The target is the IIB component of a phosphotransferase (PTS) system from Clostridiaceae, possibly a single domain of the full protein.

Target sequence: MKIVTCCGSGLVTSFMIQTNVEKALKELEINDIDVEVSSVGAAKNIPAEIYIGGREISSQLGMLDGKVIVLNNIIDSMEIRAKLAEALTELNYFN

The starting design is an 80-residue minibinder with three helices: SNYHLSRKELYRMAFNIFLEFAEELRKKGVDVSELLRYAEKFGRAVENFKEGDEEDARKVEEAFAKALEALKKARKKARQ

Computed backbone of the complex, before any changes:
Amino acid sequence: MKIVTCCGSGLVTSFMIQTNVEKALKELEINDIDVEVSSVGAAKNIPAEIYIGGREISSQLGMLDGKVIVLNNIIDSMEIRAKLAEALTELNYFN
Amino acid sequence: SNYHLSRKELYRMAFNIFLEFAEELRKKGVDVSELLRYAEKFGRAVENFKEGDEEDARKVEEAFAKALEALKKARKKARQ
Repeated sequence: MKIVTCCGSGLVTSFMIQTNVEKALKELEINDIDVEVSSVGAAKNIPAEIYIGGREISSQLGMLDGKVIVLNNIIDSMEIRAKLAEALTELNYFN
Repeated sequence: SNYHLSRKELYRMAFNIFLEFAEELRKKGVDVSELLRYAEKFGRAVENFKEGDEEDARKVEEAFAKALEALKKARKKARQ
């Protein structure tokens, strides 16, 4: 399973999202999900089950073939953990 | 919860996290000399960044892209 982090604000913000996603995965004791940083434009060429970004990725929803998580605050670890756990549940990851 | 982070503060946070990753790789025995050279260029671009200056933001993003590629290379070596 792969998660792509992407943000229209640039690669630095995508990297910040990646670090918080990796922290959330570690707290969930998950170690078999690959997390990749991408630009928004390149994300559509990276097959993944989950794409995570800030509000600006909403315009890309139809171009991304997977579950899209839109974050209100990219440095809010509680939001990231909650939305990530919800998405993984909807994908039956825990089954 | 009500963070009022400037763009420069966000860049500095990213730089510090980037350095933590480099240190983790070094502890695993990876040669991080190239990675640290690119990280230094990224850090200088962040220090020179003027809030609201889009040309400075472009310079930060360009320096980070190179640092990120070096990080990907170093992580690949750690898996071998």

The site comprises a helical stretch of the target (Leu11, Val12, Thr13, Phe15, Met16, Gln18, Thr19 and Glu22), Val37 on a strand, and the loop residues Ser9, Gly10, Ile74 and Ile75. All structures and effects on binding described here are computed, not measured. Every substitution is in the binder, and each mutant is made from and compared with the reference, the best design up to that point.

The first mutant changes leucine 5 to lysine and leucine 10 to histidine, and the modelled interaction is essentially unchanged. Position 5, in a loop, loses its contact with target Ile75, while His10 in helix 1 keeps the packing against target Met16 and adds a hydrogen bond to Thr13. The two effects may cancel, or both may be small. The starting design remains the reference.

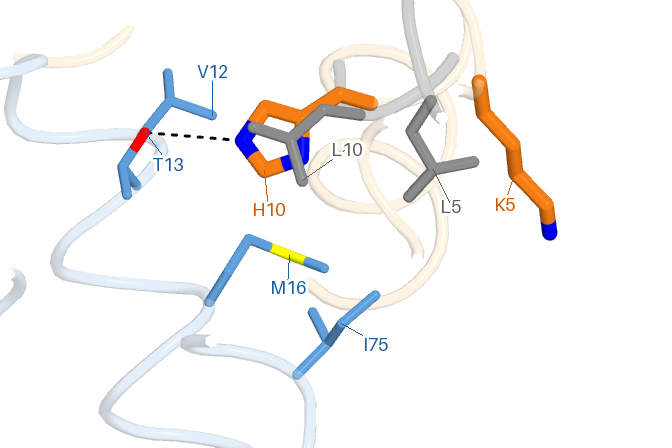
Leucine 5 to lysine and leucine 10 to histidine near target Val12, Thr13, Met16 and Ile75, with old side chains in gray, new ones in orange and target residues in blue. Dashes in these pictures mark polar contacts in a single prediction; the discussion ignores those that don't recur across predictions.

Changing tyrosine 3 to phenylalanine, isoleucine 17 to glutamate and leucine 68 to phenylalanine gives a large predicted loss, with no reliable bound structure. In the reference, Tyr3 touches target Ile75, Ile17 lies on target Phe15, Met16 and Thr19, and Leu68 meets target Leu11 and Val37. Burying a charge at position 17 could be costly, but the three effects cannot be separated.

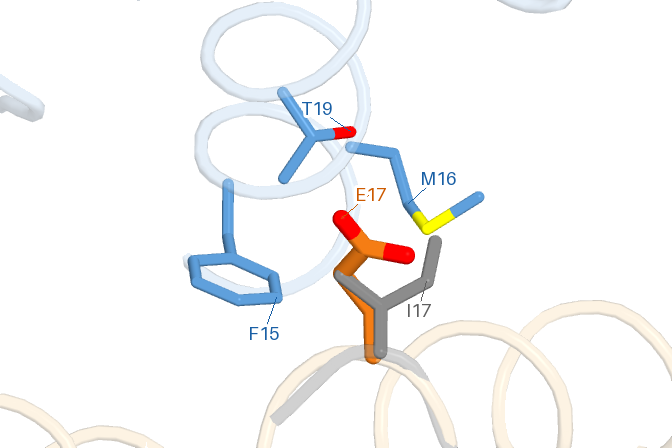
Isoleucine 17 to glutamate, overlaid on the reference pose, with target Phe15, Met16 and Thr19.

Serine 1 to threonine with glutamate 61 to glycine is predicted to impair binding. Ser1 only grazes target Asn73, whereas Glu61 in helix 3 rests on target Gly10 and hydrogen-bonds to the Leu11 backbone. Neither replacement holds a steady contact. The loss at position 61 is the likelier cause, since glycine has no side chain to accept that bond and also tends to destabilize helices.

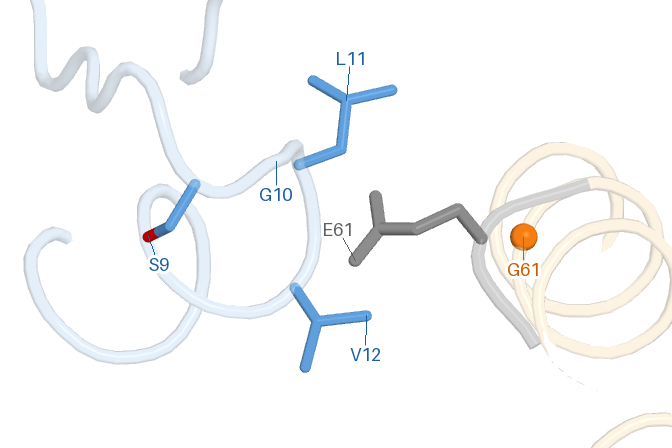
Glutamate 61 to glycine beside target Ser9, Gly10, Leu11 and Val12.

Isoleucine 17 to glutamine is predicted to be neutral. Glutamine still lies against target Phe15 and Thr19, although it no longer reaches Met16. This helix 1 position apparently accommodates an uncharged polar group.

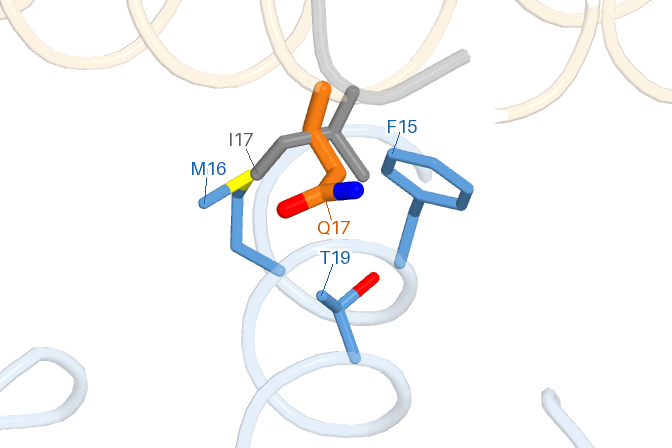
Isoleucine 17 to glutamine with target Phe15, Met16 and Thr19.

The mutant combining alanine 14 to leucine, glutamate 61 to asparagine and leucine 68 to phenylalanine is expected to be a much weaker binder, and it cannot be placed confidently on the target. Ala14 sits against target Phe15 and Met16, where leucine may not fit, and the shorter Asn61 may fall short of the target backbone. No single substitution can be blamed.

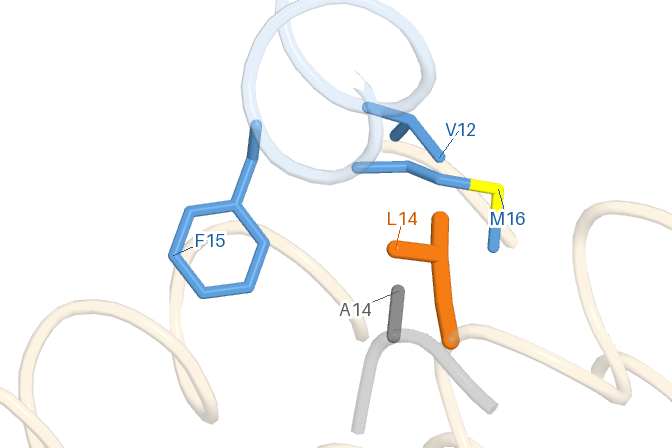
Alanine 14 to leucine next to target Val12, Phe15 and Met16.

With leucine 10 to glutamate, phenylalanine 42 to valine and leucine 68 to arginine, the modelled interaction gets far weaker and the binding mode becomes uncertain. The original side chains cover target Met16, Val12, and Leu11 with Val37, respectively. Bringing two charges to this nonpolar surface while shrinking Phe42 in helix 2 plausibly disrupts the packing.

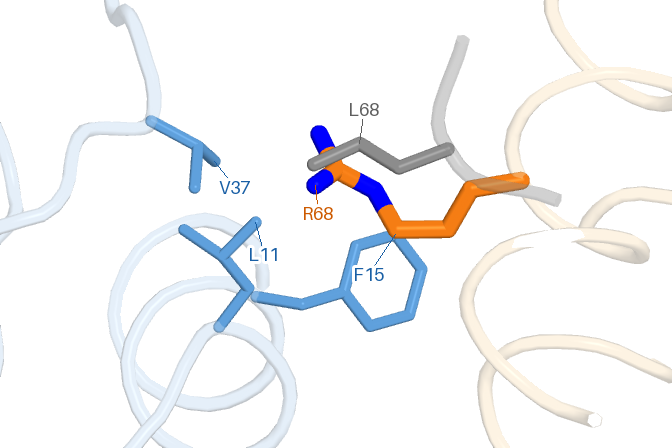
Leucine 68 to arginine facing target Leu11, Phe15 and Val37.

Alanine 65 to serine has no clear predicted effect. Both side chains merely brush target Leu11 from helix 3, so the added hydroxyl seems to have little to gain or disturb.

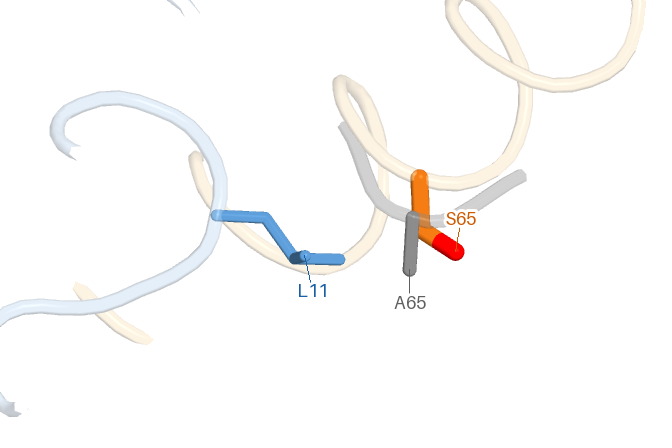
Alanine 65 to serine near target Leu11.

For tyrosine 11 to leucine together with isoleucine 17 to methionine, the predicted effect is negative. Binder position 11 still meets target Val12, and position 17 keeps all three partners, although binder Leu10 slips off target Met16. The contacts do not clearly explain the result.

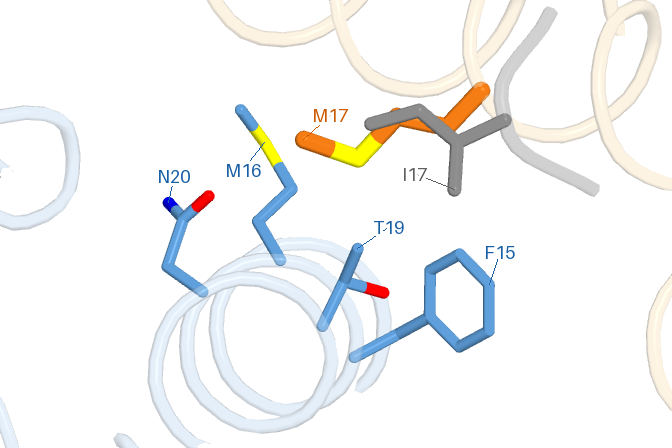
Isoleucine 17 to methionine with target Phe15, Met16, Thr19 and Asn20.

Changing phenylalanine 18 to tyrosine and phenylalanine 42 to methionine leaves predicted binding about level. Position 18 largely withdraws from target Phe15, and position 42 leaves target Val12. Neighbors may compensate: binder Glu61 now touches Val12, and binder Leu68 and Leu71 settle on Phe15, though Leu68 gives up its earlier partners.

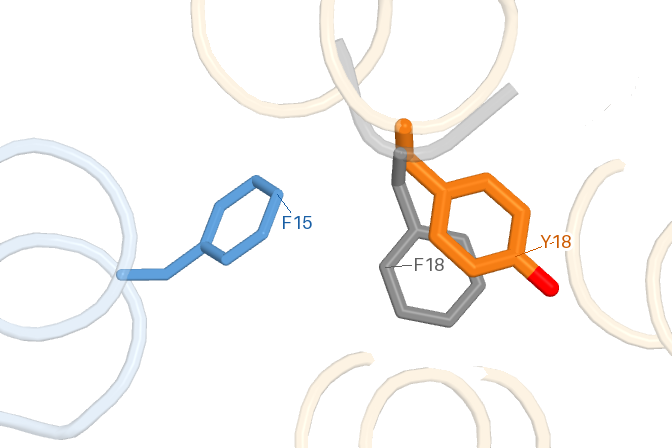
Phenylalanine 18 to tyrosine beside target Phe15.

Phenylalanine 21 to leucine, phenylalanine 64 to histidine and arginine 75 to histidine together bring a large predicted loss, and no dependable complex emerges. Phe21 lies on target Phe15 and Thr19, and Arg75 only skims target Gln18 and Glu22. Phe64 spans target Leu11, Val12 and Phe15, a hydrophobic cluster that may suit a polar ring poorly, although this mutant does not isolate that effect.

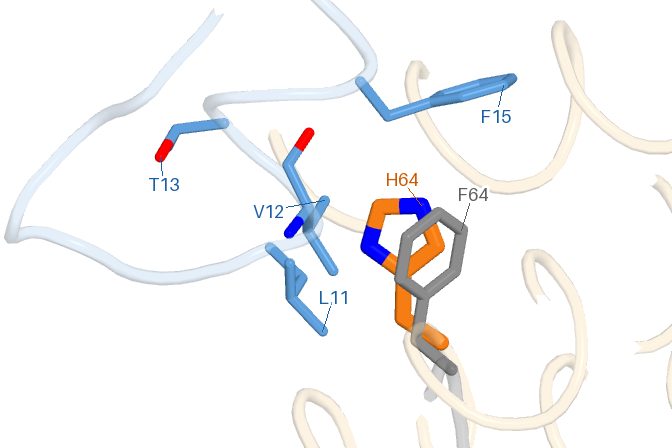
Phenylalanine 64 to histidine, overlaid on the reference pose, with target Leu11, Val12, Thr13 and Phe15.

Leucine 68 to histidine is predicted to improve binding. This helix 3 position keeps target Val37 and exchanges target Leu11 for Phe15, suggesting that a flat ring fits well beside the target's aromatic side chain. The mutant becomes the reference.

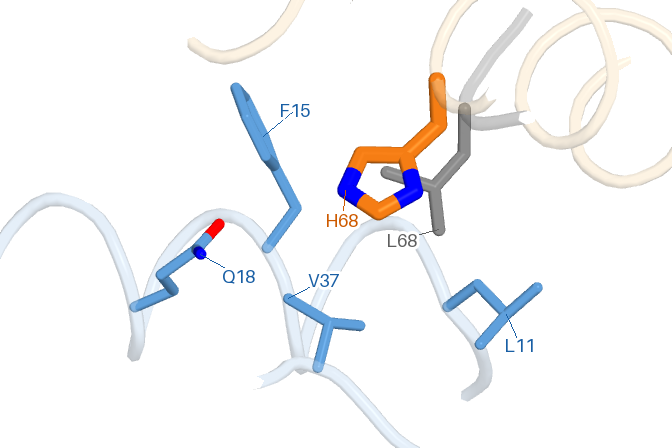
Leucine 68 to histidine among target Leu11, Phe15, Gln18 and Val37.

When phenylalanine 42 to histidine is paired with phenylalanine 64 to tyrosine, the modelled interaction gets much weaker and no trustworthy pose is found. Both phenylalanines contact target Val12, and Phe64 also covers target Leu11 and Phe15. Each replacement adds polar atoms that may be buried without a hydrogen-bonding partner.

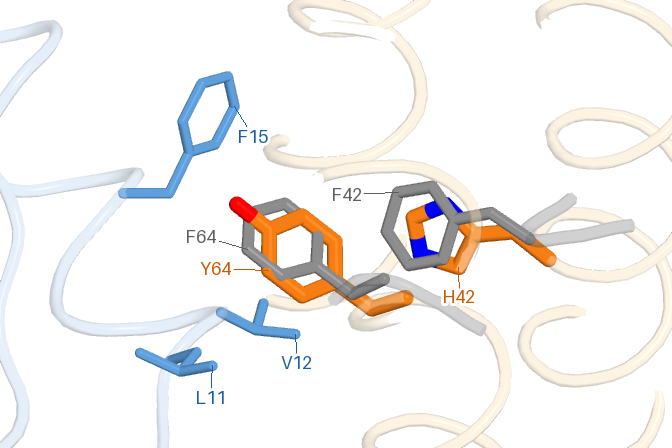
Phenylalanine 64 to tyrosine and phenylalanine 42 to histidine with target Leu11, Val12 and Phe15.

Isoleucine 17 to valine with arginine 75 to glutamine makes little predicted difference. Valine keeps target Phe15 and Met16 and also touches Thr19. Gln75 loses the salt bridge that Arg75 forms with target Glu22 in the current reference, so that pairing appears dispensable here.

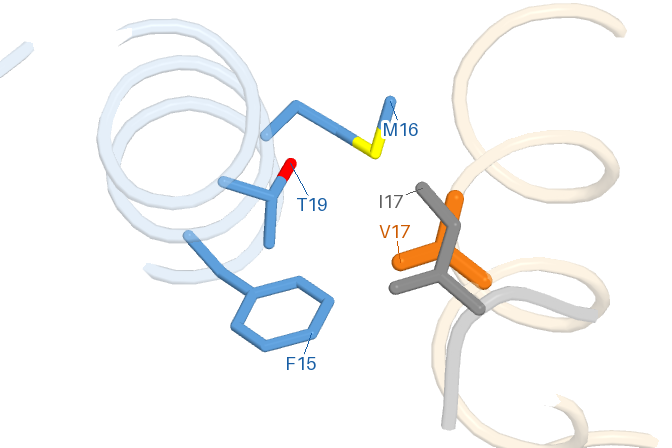
Isoleucine 17 to valine with target Phe15, Met16 and Thr19.

The mutant carrying leucine 5 to methionine, leucine 10 to valine and glutamate 61 to isoleucine is expected to be a weaker binder. The three positions still touch target Ile75, Met16 and Gly10, respectively, but isoleucine cannot hydrogen-bond to the target's Leu11 backbone. Binder Ala14 and Phe21 also lose contacts with the target helix. The result is consistent with a role for Glu61, without proving it.

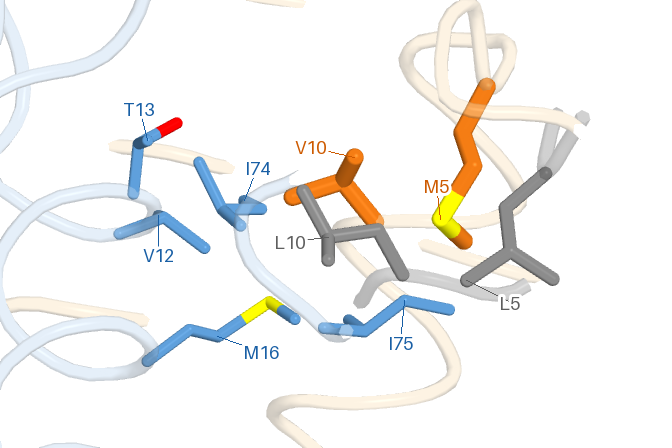
Leucine 10 to valine and leucine 5 to methionine near target Val12, Thr13, Met16, Ile74 and Ile75.

Isoleucine 17 to valine, phenylalanine 18 to leucine and histidine 68 to phenylalanine yield a predicted gain. Val17 and Phe68 keep their predecessors' partners, Leu18 eases away from target Phe15, and binder Glu61 gains packing and a backbone hydrogen bond with target Val12. A less polar ring against target Phe15 and Val37 may help, though the credit belongs to the set. Phe68 also appears in two earlier mutants with large predicted losses, which therefore probably reflect its accompanying substitutions. All three changes pass into the new reference.

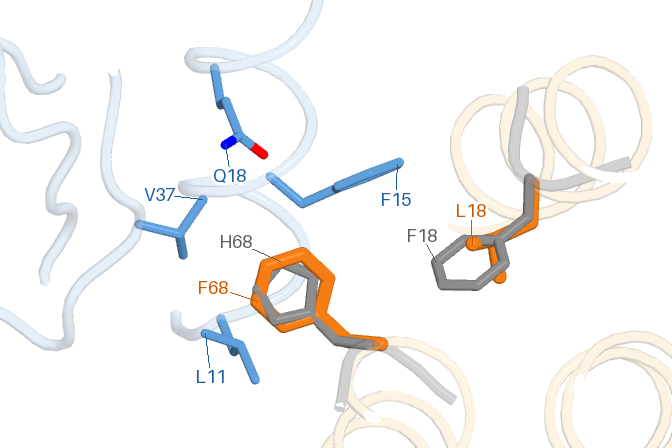
Histidine 68 to phenylalanine and phenylalanine 18 to leucine with target Leu11, Phe15, Gln18 and Val37.

Phenylalanine 64 to methionine is predicted to impair binding severely, leaving no credible bound arrangement. Methionine is nonpolar, so hydrophobicity alone seems insufficient against target Leu11, Val12 and Phe15. Taken with the histidine and tyrosine mutants, this suggests a need for a rigid ring free of polar atoms.

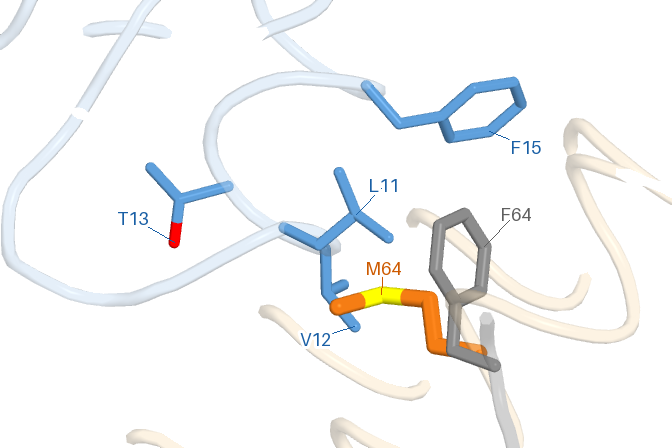
Phenylalanine 64 to methionine, overlaid on the reference pose, with target Leu11, Val12, Thr13 and Phe15.

For leucine 18 to phenylalanine with phenylalanine 21 to leucine, the predicted effect is negligible. Phe18 regains fuller contact with target Phe15, and Leu21 maintains its own. The aromatic and aliphatic side chains can apparently trade places along this part of helix 1.

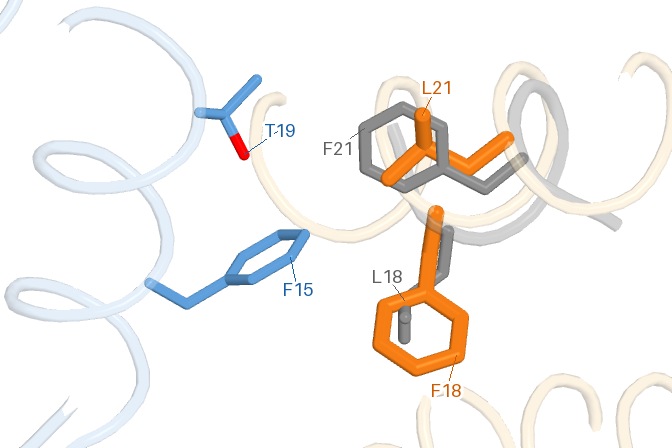
Phenylalanine 21 to leucine and leucine 18 to phenylalanine with target Phe15 and Thr19.

With phenylalanine 21 to lysine and leucine 25 to tyrosine, the modelled interaction gets stronger. Lys21 still lies along target Phe15 and adds a salt bridge to target Glu22, a dual role suited to a hydrocarbon chain with a charged tip. Position 25 has no steady target contact before or after, so lysine is the likelier contributor, although it is not tested alone. Both substitutions are retained.

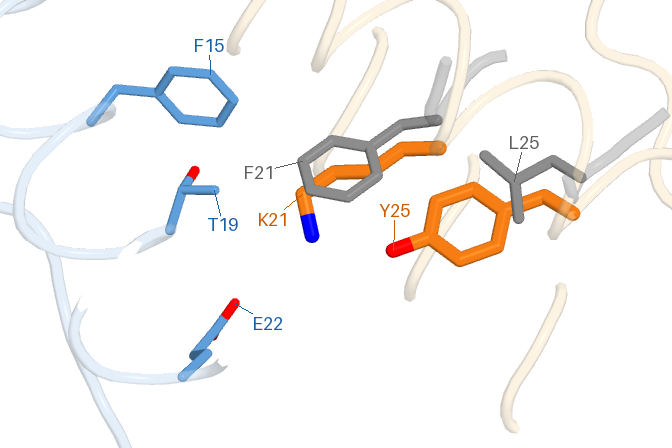
Phenylalanine 21 to lysine and leucine 25 to tyrosine near target Phe15, Thr19 and Glu22.

This mutant is the best design overall. It differs from the start by Val17, Leu18, Lys21, Tyr25 and Phe68, has a confidently modelled interface, and is expected to be a much stronger binder.

Final sequence: SNYHLSRKELYRMAFNVLLEKAEEYRKKGVDVSELLRYAEKFGRAVENFKEGDEEDARKVEEAFAKAFEALKKARKKARQ

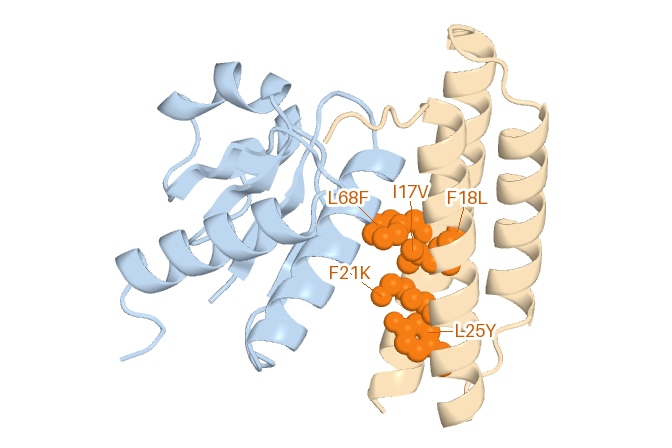
The final complex, with the target in pale blue, the binder in pale orange and the side chains that differ from the start as orange spheres.

The predictions favor a binder that surrounds target Phe15 and covers the adjacent Leu11, Val12 and Met16. On helix 3, they favor phenylalanine at position 64, a ring at 68 reaching target Phe15 and Val37, and glutamate at 61 to hydrogen-bond with the target backbone. On helix 1, the best design keeps Tyr11 on target Val12 and a small Ala14 against the target helix, and uses Lys21 to join nonpolar packing with a salt bridge to target Glu22. Positions 17 and 18 accept several uncharged side chains, and 65 tolerates serine. The clearest thing to avoid is replacing Phe64, even with another hydrophobic residue. On the less direct evidence of combined substitutions, the predictions also disfavor removing Glu61, enlarging Ala14, and placing charges against the nonpolar center of the site.